Student: What is the target, and where does the binder sit on it?

Tutor: It is a protein-tyrosine-phosphatase from Gammaproteobacteria. The binder, a nanobody, is modelled against a patch of helices, strands and loops that mixes hydrophobic and charged side chains. All structures and binding outcomes here come from computation rather than experiment.

Student: The target sequence is: MQIQSVLCVCTGNICRSPLAEGLIQRDAPTMKVASAGIGAVVGGKMPVPAAAIAEREGLALDAHRGQQVTRPMLQSFELVLVMEAAQKDWLCTQFPESRGRIFLASHWTGGEDIIDPYRLSDDIFESAYAEIDKGVAQWLARLQPAGTGKHGTG

The starting nanobody is: QVQLVESGGGLVQAGGSLRLSCTASGRTFSIFTMAWFRQAPGKEREFLATVMWALGLTYYMDSVKGRFTISRDKGKNTVYLQMDSLKPEDTAVYYCTALLVGDLDKEYWGQGTQVTVSS

In silico complex, binder last:
């Protein structure tokens, strides 16, 4: 059995979880992936610094709009990656049936919260992106079959 | 469809240890997670711990973290709950559960095994 679907979750779904979604879509294109927020800016676009990172890194996120996490959404994805421990706690409280499949994006890289860069400096957006990138890379290395370890499944 | 059979329950003194086992049969290749719940008399079922089958990742409720350890043996299709430093308040029927890939809204349940912790 292999995990084939990942939902990326942060609070607003405009800065952090879309970048994680884009990284998974780029680096594991056969994976079903989406992103959502626990207090989403519904319909919101990514802030300029996050969109600039997405464009630079080749993440196909131009059409991204913030969306609120729902129970049916959680039930359609096997693995849930969050940016902060508080987001995990919130999801586990609201959706107890999803316990055991909600983990920090940083689980394999120290397990620390990835700071919300919203309305902060470009340096903070870059730092958050770097932590998301490292965390997602470690997750994908463990989810994909051995012998396909280059960028994408190629 | 999977069938789950718990074992290892019994009577134990406070401060003691007990290891529960739960063996799955049927569509075991589809197992996504296995988990332990318990239900004390007159109380609601309480989630305790879960393990993700493919990667062995675990999650624990704070009430048992540090005292209980969930583990699995994929070759035996078996999940374990090692329970240490048992207290009278751990007295309950313990249930094994499973979620399957592609059917995450259906939780499979064993019949339960009684654990009694005497003071």
């Amino acid at each position: 059995m292999q995990i084939q679907s990942v939902l990326c979750v942060c609070t607003g779904n405009i800065c952090r979880s879309p970048l994680a979604e884009g990284l998974i879509q780029r680096d594991a294109p056969t994976m079903k992936v989406a992103s959502a927020g626990i207090g989403a800016v519904v319909g919101g676009k990514m802030p300029v610094p996050a969109a600039a990172i997405a464009e630079r890194e080749g993440l196909a996120l131009d059409a991204h709009r913030g969306q609120q996490v729902t129970r049916p959404m959680l039930q359609s994805f096997e693995l849930v990656l969050v940016m902060e421990a508080a987001q995990k706690d919130w999801l586990c409280t609201q959706f107890p049936e999803s316990r055991g499949r909600i983990f920090l994006a940083s689980h394999w890289t120290g397990g620390e919260d990835i700071i919300d860069p919203y309305r902060l400096s470009d340096d903070i957006f870059e730092s958050a992106y770097a932590e998301i990138d490292k965390g997602v890379a470690q997750w994908l290395a463990r989810l994909q079959p051995a012998g396909t370890g280059k960028h994408g499944t190629g | 469809q999977v069938q789950l059979v718990e074992s290892g329950g019994g009577l134990v003194q406070a401060g003691g240890s007990l290891r529960l086992s739960c063996t799955a049969s049927g569509r075991t290749f589809s197992i996504f997670t296995m988990a332990w719940f318990r239900q004390a008399p007159g109380k609601e079922r309480e989630f305790l711990a879960t393990v993700m089958w493919a990667l062995g990742l675990t999650y624990y409720m704070d009430s048992v973290k540090g005292r209980f350890t969930i583990s699995r043996d994929k070759g035996k299709n078996t999940v374990y709950l090692q329970m240490d430093s048992l207290k009278p308040e751990d007295t309950a029927v313990y249930y094994c559960t499973a979620l399957l890939v592609g059917d995450l809204d259906k939780e499979y349940w064993g019949q339960g095994t009684q654990v009694t912790v005497s003071s």

Numbering runs sequentially along each chain, without an antibody scheme, and each variant is compared with its parent, the best design so far. What does A54R in the binder's CDR2 do?

Tutor: Predicted affinity decreases. A54 has no steady contact with the target, and the arginine variant cannot be placed with confidence. A long, charged side chain may be hard to accommodate here, but the contacts do not settle the cause.

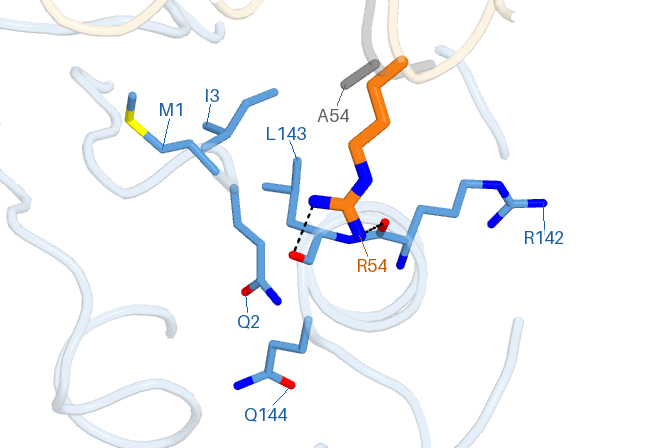
A54R near target I3, R142 and L143, with the old side chain gray, the new one orange and target residues blue. Here and below, any dashes link polar atoms that lie close in one sampled model; a bond that most other predictions lack is treated as absent in the text.

Student: What about Y59F, also in CDR2?

Tutor: It is predicted to bind worse. Y59 lies against target K88, C92 and R99, while phenylalanine yields no reliable binding geometry. The mutation removes only the hydroxyl, which suggests that a polar tip suits these mostly charged neighbours.

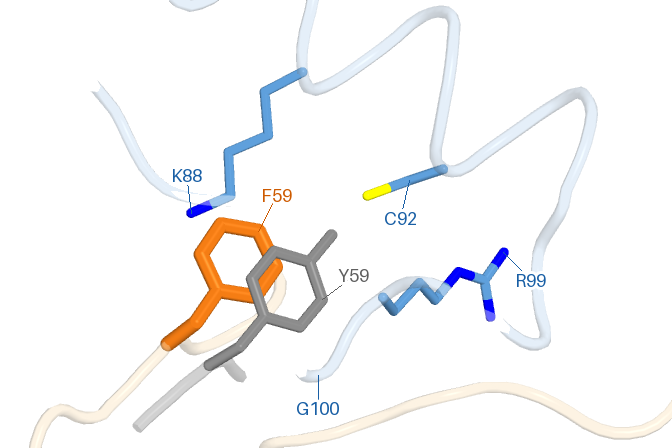
Y59F beside target K88, C92, R99 and G100.

Student: How does L104R in CDR3 fare?

Tutor: It ranks lower than the parent. L104 touches target E78, so a positive charge might look attractive, yet the modelled complex becomes uncertain. Target R101 is also nearby and could oppose that charge.

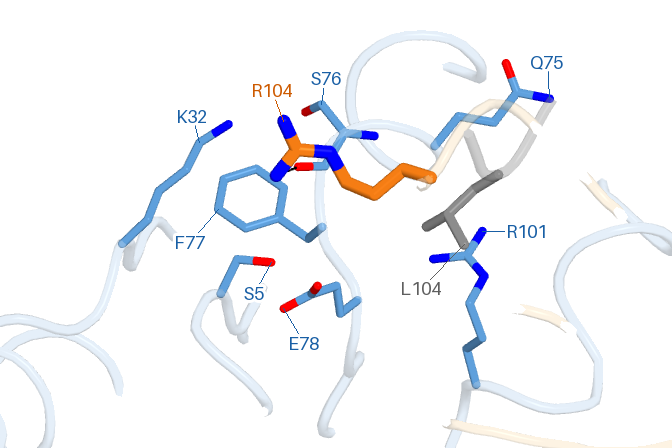
L104R with target residues including Q75, F77, E78 and R101.

Student: And L104A at the same position?

Tutor: Predicted binding is weaker, and no dependable pose emerges. Alanine is probably too short to replace leucine's contact with target E78. Charge alone therefore cannot explain both results here.

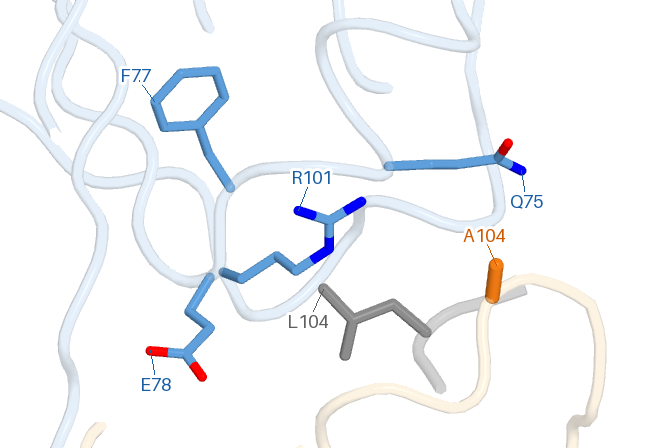
L104A laid onto the earlier design's pose, near target Q75, F77, E78 and R101.

Student: What happens with F32K in CDR1?

Tutor: The variant is predicted to bind worse. F32 rests against target I3, E78 and R101, whereas the lysine variant has no clear placement. Lysine could in principle pair with the glutamate, but burying its charge beside an isoleucine and an arginine may cost more than it returns.

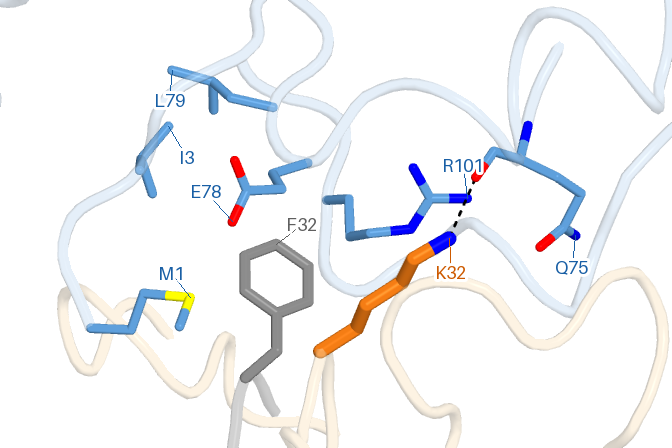
F32K among target residues including I3, E78, L79 and R101.

Student: What does L57F do in CDR2?

Tutor: Predicted affinity decreases. L57 nestles among target F103, H107, W108 and W139. Another ring might seem at home in that aromatic cluster, but the prediction gives no trustworthy arrangement for it. A flat, rigid side chain may fit the space less well than leucine.

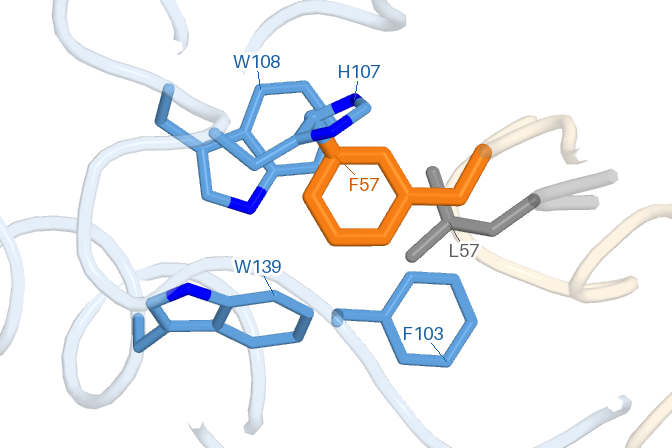
L57F with target F103, H107, W108 and W139.

Student: How about L104Y in CDR3?

Tutor: It ranks lower, so the starting design remains the parent. Leucine's contact with target E78 gives way to an uncertain pose. With charged, small and aromatic replacements all behind it, leucine's moderate size and nonpolar character seem to suit this spot.

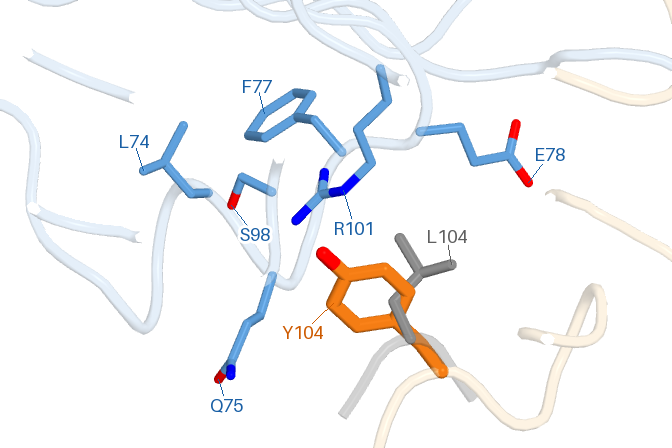
L104Y overlaid on the earlier design's pose, with target residues including Q75, F77, E78 and R101.

Student: What about its neighbour, with D105S?

Tutor: Predicted affinity increases, and this variant becomes the parent. D105 only grazes target Q75, and S105 makes no lasting target contact, while binder V101 gains one with target Q2. Removing the charge may ease an electrostatic penalty or let CDR3 settle differently. Serine's own contacts do not explain the gain.

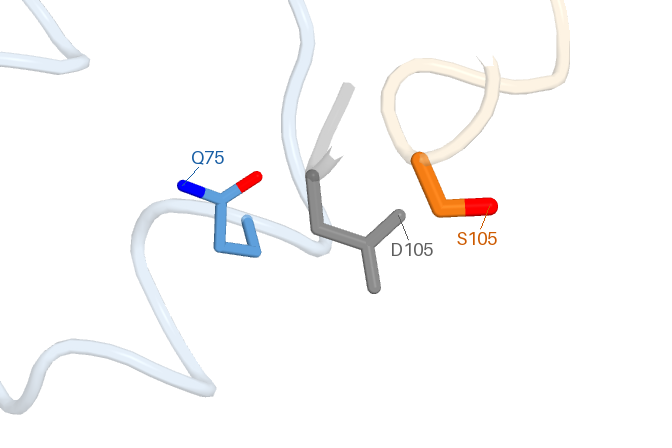
D105S alongside target Q75.

Student: What does L57G do on this parent?

Tutor: Predicted binding is far weaker. Glycine removes the side chain that meets target F103, H107, W108 and W139, and the complex is no longer modelled with confidence. It probably leaves a hydrophobic space unfilled and may also loosen CDR2.

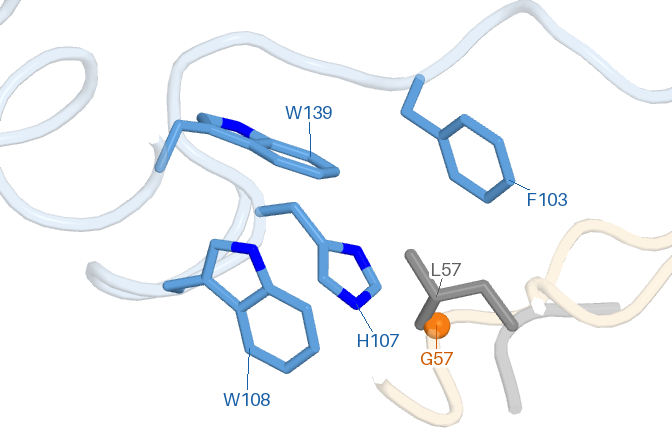
L57G shown with target F103, H107, W108 and W139.

Student: And L99R in the binder's CDR3?

Tutor: It is predicted to bind better and joins D105S in the parent. Binder L99 has no consistent target contact, but the arginine lies against target E97 and hydrogen-bonds to its backbone. Arginine's reach and hydrogen-bond donors suit that role. The new interaction appears to outweigh the loss of contacts from binder M61 to the target's own R99 and from binder V101 to target Q2.

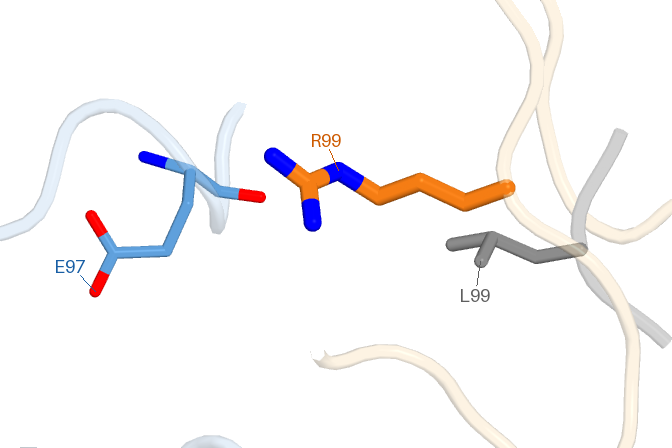
The binder's L99R next to target E97.

Student: How does L57W fare in CDR2?

Tutor: It ranks far lower. Leucine's packing against target F103, H107, W108 and W139 is replaced by a pose too uncertain to interpret. Tryptophan is probably too bulky. Taken with phenylalanine and glycine, this suggests a pocket with a narrow tolerance for size.

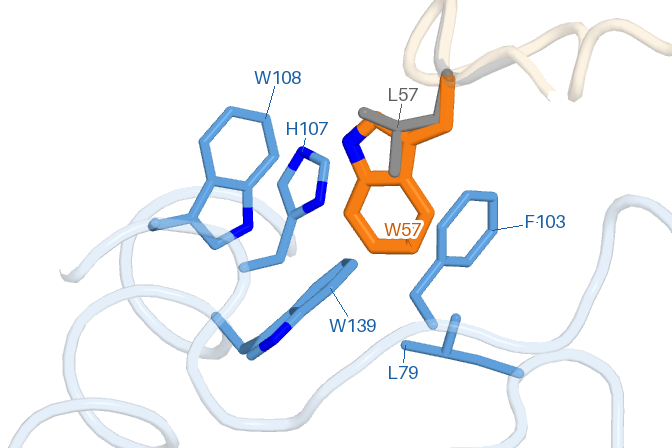
L57W placed on the earlier design's pose, with target L79, F103, H107, W108 and W139.

Student: What happens with L55D in the same loop?

Tutor: Predicted affinity decreases sharply. L55, which touches target R142 in the starting design, leans on target W139 in this parent. The aspartate variant has no convincing placement. A short, charged group that favors water is likely a poor substitute for leucine against a tryptophan ring, even with an arginine nearby.

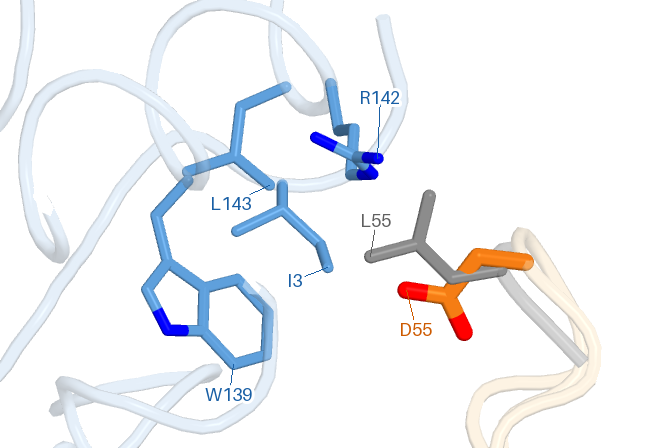
L55D superimposed on the earlier design's pose, near target I3, W139, R142 and L143.

Student: What about F32M in CDR1?

Tutor: Predicted binding is far stronger, and the mutation is carried forward with D105S and L99R. Methionine keeps phenylalanine's partners, target I3, E78 and R101. Around it, binder T33 gains contact with target R101 and binder M52 with target L79, while binder L104 loses target E78. A flexible, nonpolar chain may let the surfaces settle together better than a rigid ring does. Lysine is flexible too, but brings a charge that methionine avoids.

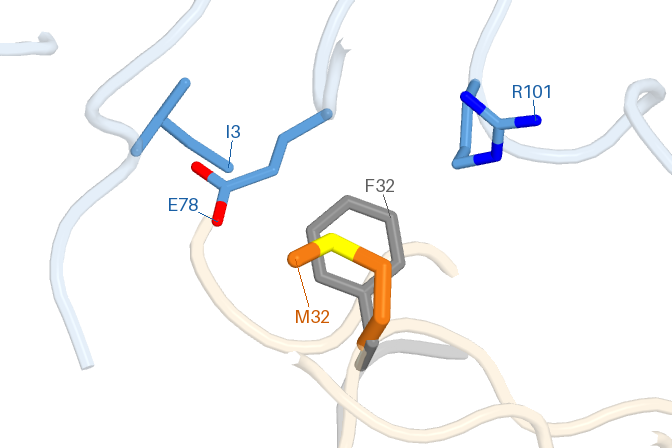
F32M with target I3, E78 and R101.

Student: What does L104F in CDR3 do?

Tutor: It is predicted to bind worse. In this parent, L104 touches target R101. Phenylalanine keeps that contact and adds target Q75, F77 and E78, but binder M32 loses target I3 and binder T33 loses target R101. The ring seems to gain its contacts at CDR1's expense, so touching more of the target at one position need not help the whole interface.

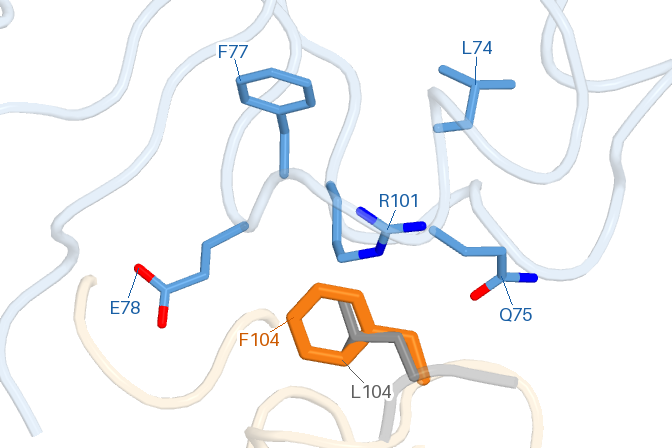
L104F beside target L74, Q75, F77, E78 and R101.

Student: And L57I in CDR2?

Tutor: It ranks far below the parent. Isoleucine still meets target F103, W108 and W139, but loses leucine's contact with target H107. The two side chains are the same size, but isoleucine branches closer to the backbone. That points to shape mattering as well as volume, although the lost contact may not explain so large a drop by itself.

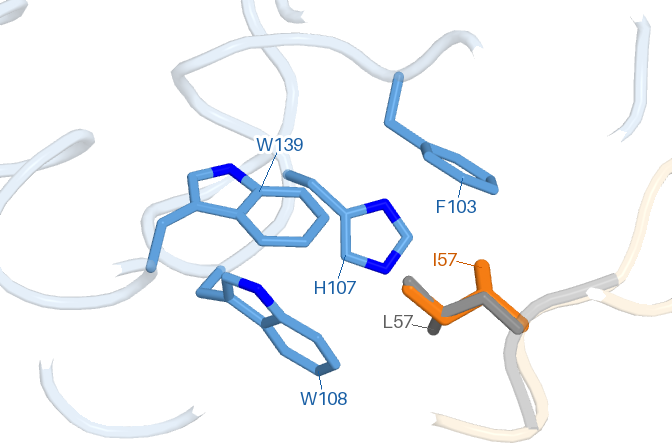
L57I among target F103, H107, W108 and W139.

Student: Which design ranks highest overall?

Tutor: The one carrying F32M, L99R and D105S. It is predicted to bind far better than the starting nanobody, and its interface is modelled with confidence. Its sequence is: QVQLVESGGGLVQAGGSLRLSCTASGRTFSIMTMAWFRQAPGKEREFLATVMWALGLTYYMDSVKGRFTISRDKGKNTVYLQMDSLKPEDTAVYYCTARLVGDLSKEYWGQGTQVTVSS

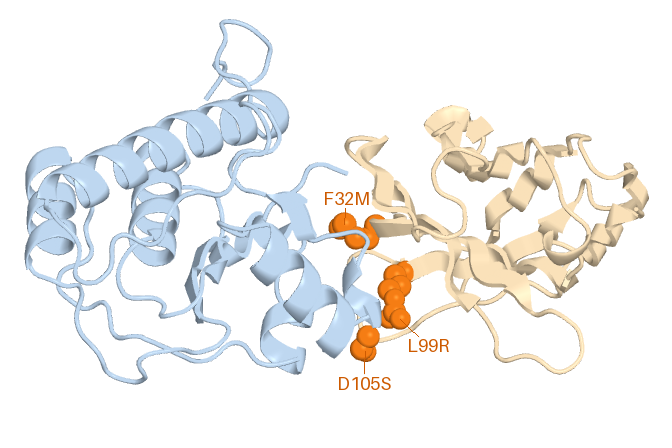
The whole final complex, with the target pale blue, the binder pale orange and the side chains changed by F32M, L99R and D105S as orange spheres.

Student: What does this target want from a binder?

Tutor: The predictions favor a closely fitted hydrophobic core. Binder L57 sits in the target's cluster of F103, H107, W108 and W139, with binder L55 against target W139 and binder M52 against target I3, L79 and F103. At binder position 32, they favor flexible, uncharged methionine.

Around that core, they favor binder Y59 with its hydroxyl, a medium-sized leucine at 104, and an arginine at 99 that reaches the backbone of target E97. Neutral serine is preferred to aspartate at binder position 105, for less clear reasons. Binder F47 and T50 also contact the target, but no variant tests them.

The predictions argue most strongly against changing the size or branching of binder L57 or putting aspartate at 55. They also disfavor the positive charges tried at binder positions 32, 54 and 104, and either alanine or an aromatic ring at 104.